The surface in question was a patch of loops, bordered by helices and strands, on the lysine N-acyltransferase MbtK from Pseudonocardia. The binder set against it was a 113-residue nanobody, numbered here sequentially along the chain. All the structures and effects below came from prediction, not measurement, and real binding may differ.

The target sequence: MTVGRTGPALGLRPPLPRSTGAWTFRTAQPVTPDLDLVHAWMNDPDVARFWDQAWSREAWREELSAQLADGPAHPCIVERGGLPFAYLELYWSAQHAIAAHYPARDGDVGVHIALGDPAARGAGRGSALLRDTARGVCAVTPGCTRVFAEPDAGNRAARGAFGRAGFHELGEIELAHKRAALVVHTTDPAEVAALRREVVTHPR

The starting nanobody: QVQLVESGGGLVQPGRSLRLSCAASGYTIIHKAMAWYRQAPGKQRELVASITRTYYLKYADSVKGRFTISRDNGKNTVYLQMNSLKPEDTAVYYCNVLDDSYWGQGTQVTVSS

Backbone model:
């Protein structure tokens, strides 16, 4: 009898954080009202400038359906005080192109965020959401100690918000569609220096 | 006219590497999910790897850790880096646009000593 490997098998997509405090996290569904929220938010010029996903309603229905069927992403609507606030995608980083730029591990989670409320973009609530999301993901995801993001290198507001949320910049990387700042929130801040040394600008 | 052209196949010994390319013309892939499939003689065509327009990746269990899919939207091209090749990787490899029915002509990969 062979003793098997320890460590849990990862699910199709990262679990959502538990709803806590002001935040409610729920899976975005490819039907009204969620589909209409995502469609409207992604077509906001301030969001579209960096996401480049100002698609038709039908294209968004297809995208949300595909993510729910197959992973590795988990599309999420975040509510604050019962009102729609943000769209998140949580994803296994090892199944995203950023995995070629750092020593990725199974259980690493990435986050993409679009704030729906224009007023929230300058009010510090985006940073609060990012911090609470990173902490919540690590609390519910077996083996997860690190949450990553890759804001566009030219998106100073997003980079500032990640910094205020406790994410550390690891270096700029070249993705096929943008130059990005790779950032991490980790339960072990001592590893940040090692991660910075391991980041590669171009895929290995 | 839409065309997908695979290249980079060949005959190699086990343990070696190949890099496949799929160049698209008459069609812009920047907003499309792209995939590599393979078909060995007498077998069904199977998904090898896919990459979404938002860069989420999937791999067949038999190739995880050995193969890497990537895309270069500026060159309108998708790649498959195949490392540590095994005889069971022998197949014709096809590029495909998942949202549409467009297929390339295929490129032969043969792994034998």
């Amino acid at each position: 009898m062979t003793v098997g490997r320890t460590g849990p098998a990862l699910g199709l997509r990262p679990p959502l954080p538990r709803s806590t405090g002001a935040w409610t996290f729920r899976t975005a569904q490819p039907v009204t009202p969620d589909l209409d929220l995502v469609h409207a938010w992604m077509n906001d010029p301030d969001v579209a400038r960096f996401w480049d996903q100002a698609w038709s309603r039908e294209a968004w229905r297809e995208e949300l359906s595909a993510q729910l069927a197959d992973g590795p992403a988990h599309p999420c609507i975040v509510e604050r005080g019962g009102l729609p606030f943000a769209y998140l995608e949580l994803y296994w980083s090892a199944q995203h192109a950023i995995a070629a730029h750092y020593p990725a591990r199974d259980g690493d989670v990435g986050v993409h965020i679009a704030l729906g409320d224009p007023a929230a973009r300058g009010a510090g609530r985006g940073s609060a959401l990012l911090r609470d999301t990173a902490r919540g993901v690590c609390a519910v995801t077996p083996g997860c100690t690190r949450v990553f993001a890759e804001p566009d290198a030219g998106n100073r507001a997003a980079r500032g918000a990640f910094g205020r949320a406790g994410f550390h910049e690891l270096g700029e990387i070249e993705l096929a569609h943008k130059r990005a700042a790779l950032v991490v929130h980790t339960t072990d801040p001592a590893e940040v220096a090692a991660l910075r040394r391991e980041v590669v600008t171009h895929p290995r | 006219q839409v065309q997908l052209v695979e290249s980079g196949g060949g005959l190699v010994q086990p343990g070696r590497s190949l890099r496949l390319s799929c160049a698209a013309s008459g069609y812009t892939i920047i907003h499309k999910a792209m995939a590599w499939y393979r078909q060995a003689p007498g077998k069904q065509r199977e998904l090898v790897a896919s990459i979404t327009r938002t860069y989420y990746l999937k791999y067949a269990d038999s190739v995880k850790g050995r193969f890497t899919i990537s895309r270069d939207n500026g060159k309108n091209t998708v790649y498959l880096q195949m490392n540590s090749l095994k005889p069971e990787d022998t197949a014709v490899y096809y590029c495909n646009v998942l949202d549409d029915s467009y297929w390339g002509q295929g490129t032969q990969v043969t792994v034998s000593s």

Each mutant was built on the best design so far, the incumbent, and compared with it. At the outset that was the starting nanobody, which the model could not place on the target with confidence.

The first mutant, Y55→L/Y56→L/L57→W, replaced three neighbors in the binder's CDR2 loop, none with known contacts. The predicted verdict was reduced binding. The mutant had no reliable placement either, and the loss could not be assigned to any one mutation.

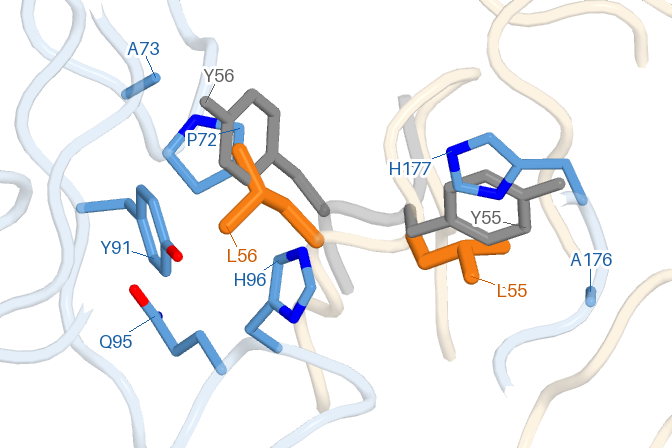
Y56→L and Y55→L near target Y91, H96 and A176, with old side chains in gray, new ones in orange and target residues in blue. These views use one predicted model apiece and draw its polar contacts as dashes; the text counts only contacts that most of the models share.

Y56→T changed only the middle residue, trading a large aromatic ring for a small polar side chain. This binder was expected to bind less avidly than the incumbent. Its position stayed uncertain, so no contacts could explain why.

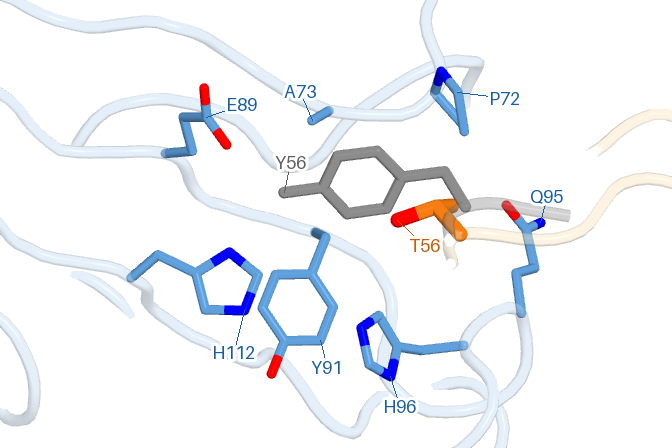
Y56→T with target P72, A73, Y91 and H96.

Y55→M/Y56→I/K58→T swapped both tyrosines for nonaromatic, hydrophobic residues and removed a nearby positive charge. In the model, the binder appeared to bind about as tightly as before, still without a settled pose. The mutations may have been individually harmless or may have offset one another. They were not kept.

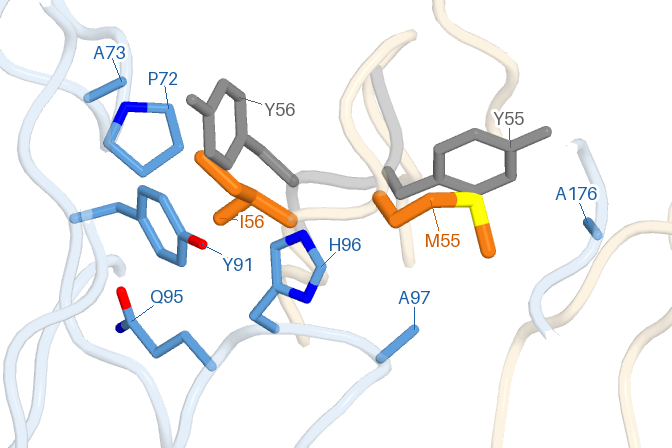
Y56→I and Y55→M with target Y91, H96, A97 and A176.

Y56→S kept a hydroxyl at position 56 but little else of the tyrosine. Predicted affinity went down. No dependable pose emerged, though the result suggested that a hydroxyl on a short side chain was no substitute for tyrosine.

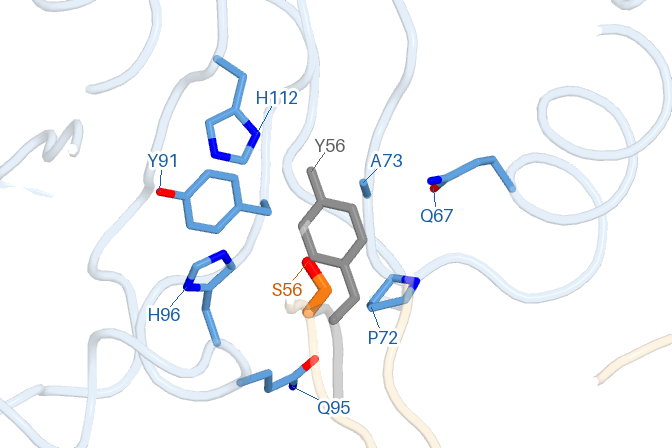
Y56→S with target P72, Y91 and H96.

Y56→V put a small hydrophobic residue in the same place. The modelled effect was a looser hold on the target, again with no trustworthy pose. Polar and nonpolar replacements had both fallen short, which hinted that the tyrosine's size or shape mattered.

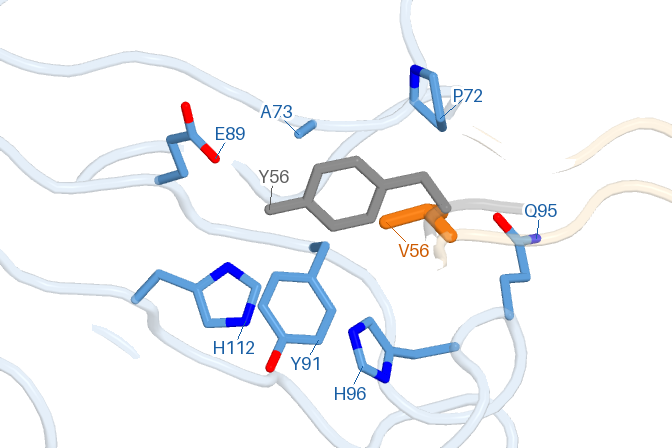
Y56→V with target A73, E89, Y91 and H96.

L57→V shortened the next residue along, whose contacts were likewise unknown. In this binder, the mutation boosted predicted binding, and the mutant became the incumbent. It also had a confident pose, in which V57 lay against target Q95 and H96 and made a backbone-to-backbone hydrogen bond with Q95. Valine branches close to the backbone and favors an extended chain, which may have helped CDR2 line up with this target loop.

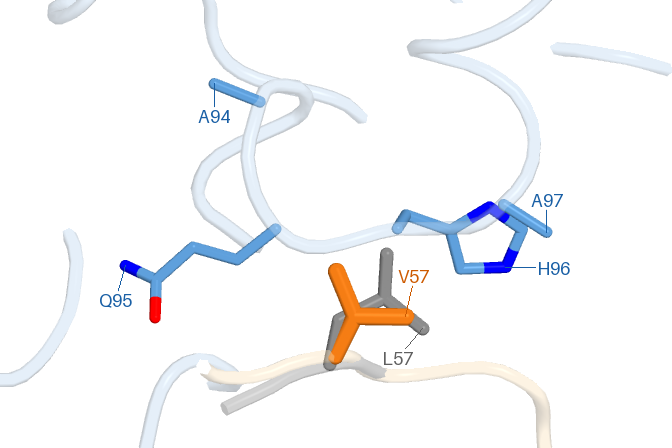
L57→V with target A94, Q95, H96 and A97.

Y55→L, now on its own, replaced a tyrosine that rested on target H96, A176 and H177 and hydrogen-bonded through its backbone to that of A97. The computed verdict was greatly improved binding, and L55 was carried forward.

The leucine preserved those interactions and added packing against target A97 and L175. The binder's framework joined in too: R71 and N73 both met target A176, with N73 forming a hydrogen bond between the backbones. A compact hydrophobic side chain probably fitted between the target loops better than tyrosine, letting the nanobody sit closer. The same mutation had been part of the first mutant, a reminder that a combination says little about its members.

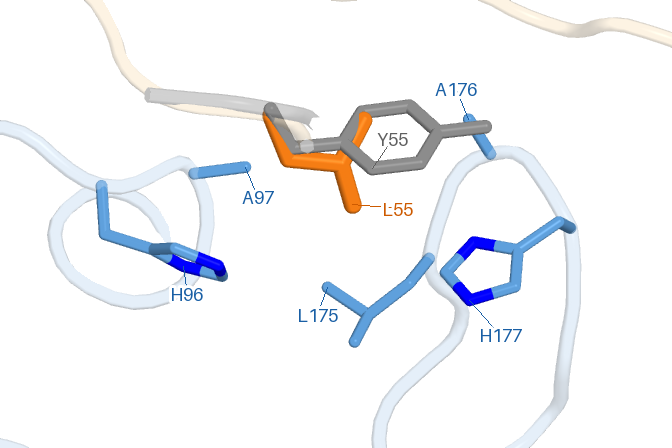
Y55→L with target H96, A97, L175, A176 and H177.

L98→P altered a CDR3 residue that had no lasting contact with the target. The binder was expected to bind about as avidly as the incumbent. The proline made no steady contact either, consistent with a position outside the interface, and it was not adopted here.

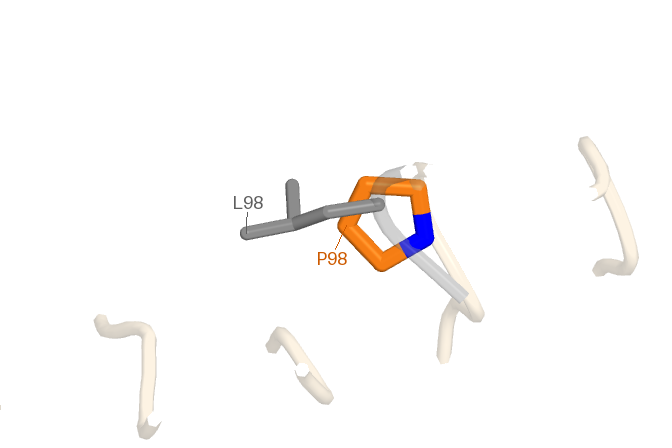
L98→P, with no target residue near enough to be drawn.

Y56→D replaced a ring that was now seen to nestle against target P72, A73, Y91 and H96, with a hydrogen bond to target E89. With aspartate, the binder appeared in the model to bind far less tightly. The pose shifted and D56 had no stable partner. A short, charged side chain probably could not fill the largely nonpolar site, and target E89 may also have repelled it.

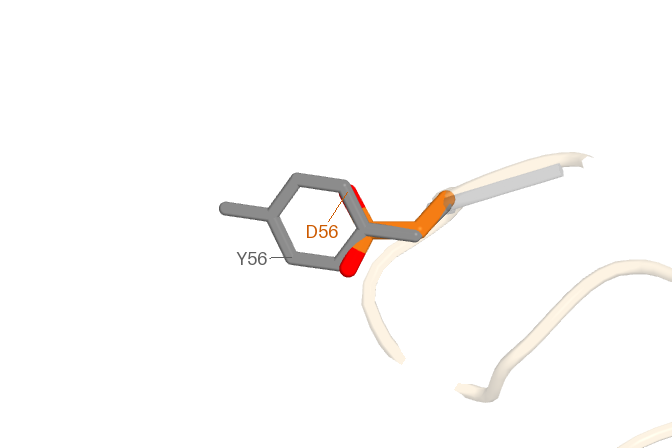
Y56→D, with the old binder laid onto the new pose and no target residue near enough to be drawn.

T54→Q/Y56→I/V57→N changed the threonine that leaned on target W55, the tyrosine beside target Y91, and the valine paired with target Q95. Predicted affinity fell steeply, and the model could no longer place the binder confidently. Losing the ring and the valine together was a plausible cause, but the mutations' effects could not be separated.

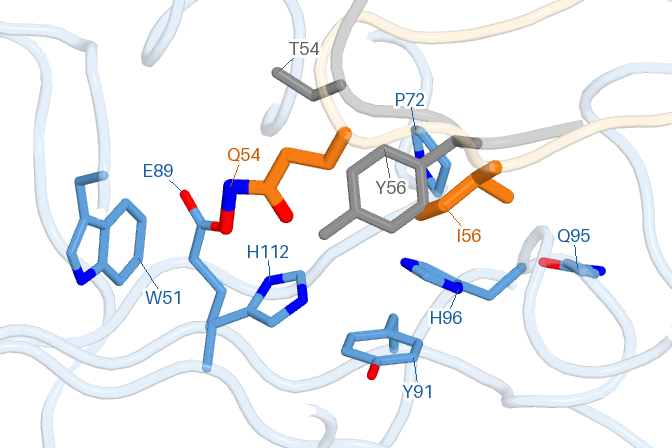
Y56→I and T54→Q with target W51, P72, Y91 and H96.

L55→R introduced a long, charged side chain where leucine was tucked among target H96, A97, L175, A176 and H177. The modelled effect was a much looser hold, and no reliable pose remained. Burying a charge is costly, and this snug site probably had little room for arginine.

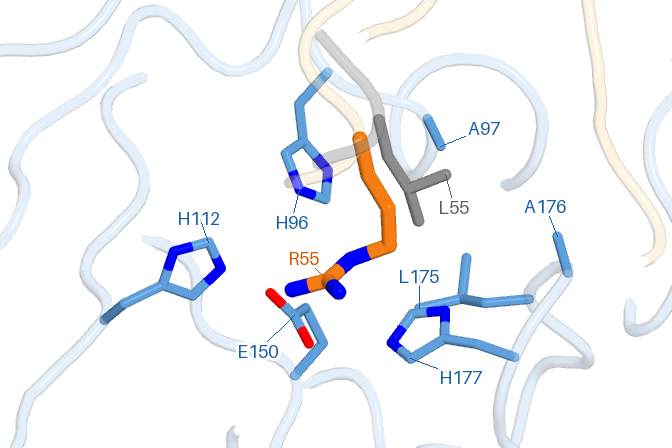
L55→R with target H96, E150, L175 and H177.

I30→K/R53→K/L98→P spanned all three CDRs. Of the old residues, only R53 had a steady contact, against target W55. Together the mutations boosted predicted binding, and all three passed into the new incumbent.

K30 in CDR1 formed a salt bridge with target D52, K53 still lay on target W55, and P98 stayed out of contact. The new charge pair was an attractive explanation, especially as L98→P alone had made little difference, but the two lysines were never tested apart.

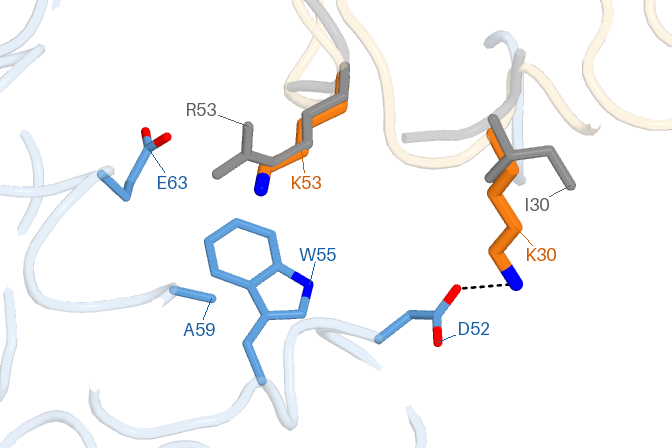
R53→K and I30→K with target D52, W55 and E63.

L55→M offered an unbranched hydrophobic side chain in place of the leucine between the target's H96 and A176 loops. The predicted verdict was reduced binding. Methionine retained the backbone hydrogen bond to target A97 and the packing on H96, A97 and A176, but lost L175 and H177. Hydrophobicity alone seemed insufficient, and leucine's forked shape probably filled the space better.

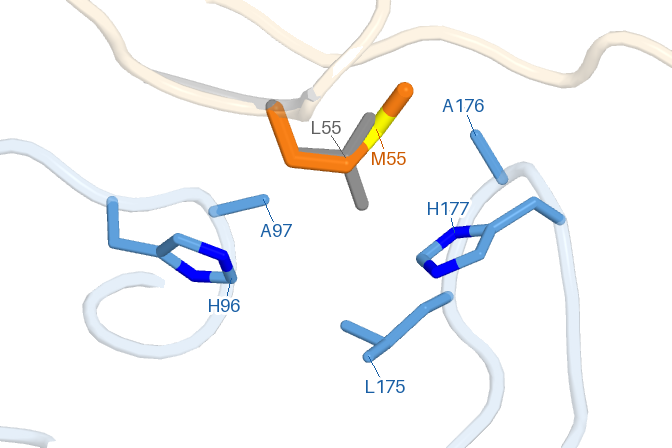
L55→M with target H96, A97, L175 and H177.

L55→M/Y56→R/K58→T changed that same leucine, the tyrosine packed on target P72 and Y91, and a lysine that only grazed target D70. This binder was expected to bind far less avidly than the incumbent. It adopted a different pose, with M55 making no steady contact and R56 and T58 merely brushing target H177 and A176, respectively. Methionine alone had left the binder in place, so the additional mutations probably contributed, with a charge at position 56 the likelier culprit.

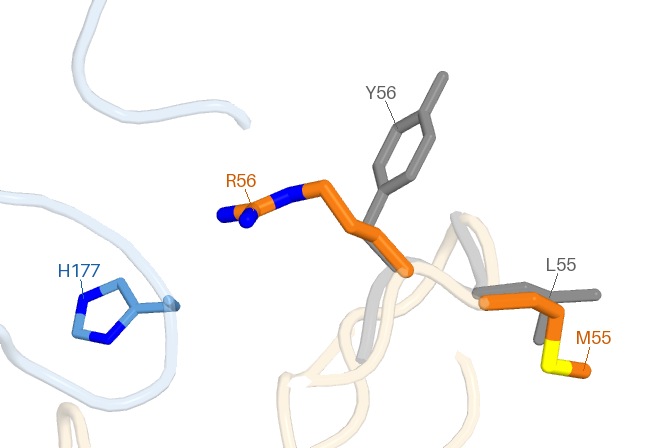
Y56→R and L55→M near target H177, with the old binder laid onto the new pose.

T54→A/Y56→W/V57→N trimmed the threonine on target W55, enlarged the ring beside target Y91, and put a polar residue where valine met target Q95 and H96. The binder appeared, by prediction, to bind much less tightly, and its placement became uncertain. Tryptophan may have been too bulky, but V57→N had also featured in an earlier steep decline, so this was no clean test of ring size.

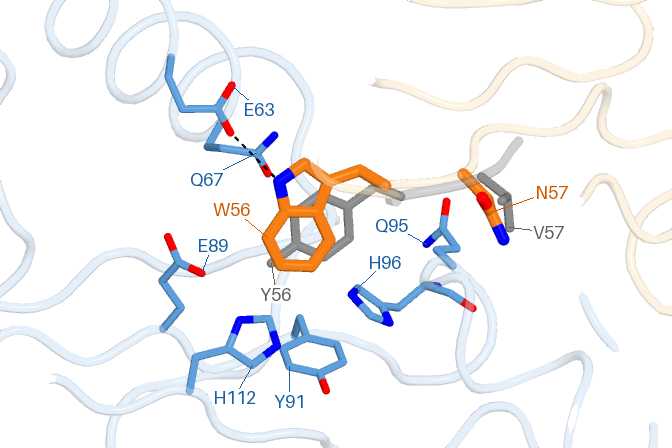
Y56→W and V57→N with target E89, Y91, Q95 and H96.

Y56→L/V57→L/K58→H replaced the ring against target P72 and Y91, the valine along target Q95, and the lysine skimming target D70. Computed affinity dropped sharply, with no confident pose to inspect. The mutant gave up the aromatic ring and also reversed the helpful L57→V, either of which could have loosened CDR2.

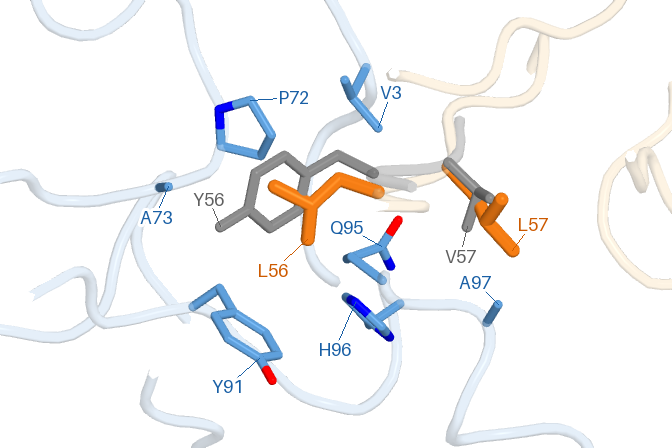
Y56→L and V57→L with target P72, Y91, Q95 and H96.

H31→G/A33→D/Y56→F changed two CDR1 residues without steady target contacts and removed the hydroxyl from the tyrosine that hydrogen-bonded to target E89. The modelled effect was a tighter hold, and the mutant became the incumbent.

F56 kept the packing against target P72, A73, Y91 and H96 without the hydrogen bond, which suggested that the ring was the important part. Elsewhere, binder K53 gained a salt bridge with target E63, while L55 lost its packing on target A97. G31 and D33 made no steady contact, though they may have reshaped the loops. No single mutation could be credited with the gain.

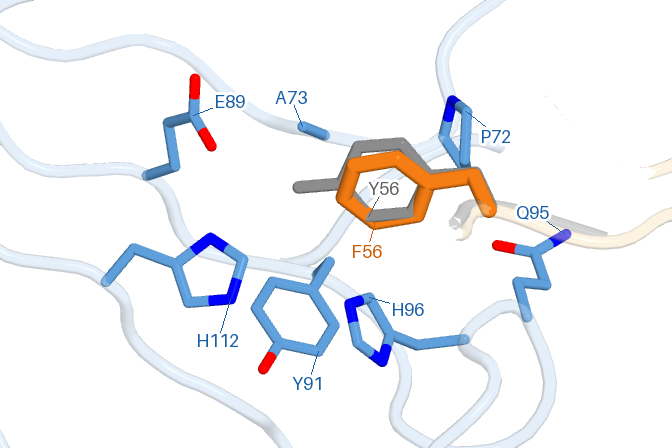
Y56→F with target P72, A73, E89, Y91 and H96.

That mutant was the best design overall, with a confidently modelled interface and far better predicted binding than the starting nanobody. It carried I30→K/H31→G/A33→D/R53→K/Y55→L/Y56→F/L57→V/L98→P.

The final sequence: QVQLVESGGGLVQPGRSLRLSCAASGYTIKGKDMAWYRQAPGKQRELVASITKTLFVKYADSVKGRFTISRDNGKNTVYLQMNSLKPEDTAVYYCNVPDDSYWGQGTQVTVSS

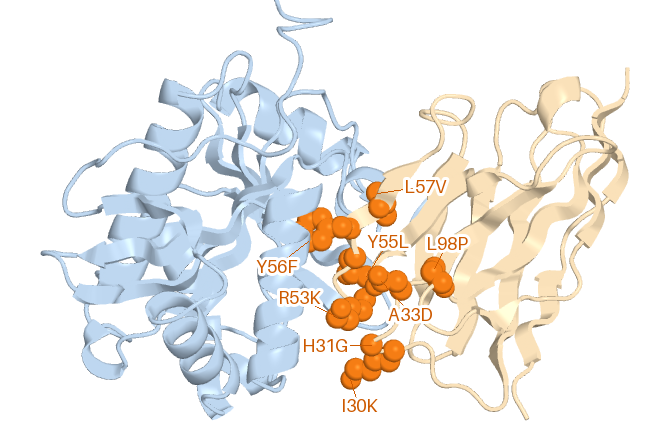
The whole final complex, with the target in pale blue, the binder in pale orange and side chains that differ from the start as orange spheres.

What the predictions favored on this target was a closely fitted hydrophobic stretch at binder positions 55 to 57. Position 55 did best with leucine, packed against target H96, L175 and A176, its backbone bonded to A97. Position 56 suited a phenylalanine or tyrosine ring against target P72, A73, Y91 and H96. Position 57 favored valine over leucine, with its backbone paired to target Q95.

Around that core, the best design placed K30 and K53 opposite the target's acidic D52 and E63, and rested K53 and T54 on target W55, though none of these residues was tested alone. The framework added support, with binder S70 on target P203 and binder R71 and N73 on target A176. CDR3 made no steady contribution to the interface.

The predictions argued against charge at positions 55 and 56, small side chains at 56, and tyrosine or methionine in place of L55. Asparagine at 57 and tryptophan at 56 or 57 appeared only in combinations that fared poorly, so the case against them was weaker. The favored arrangement was leucine, an aromatic ring and valine at the center, with positive charges at the rim.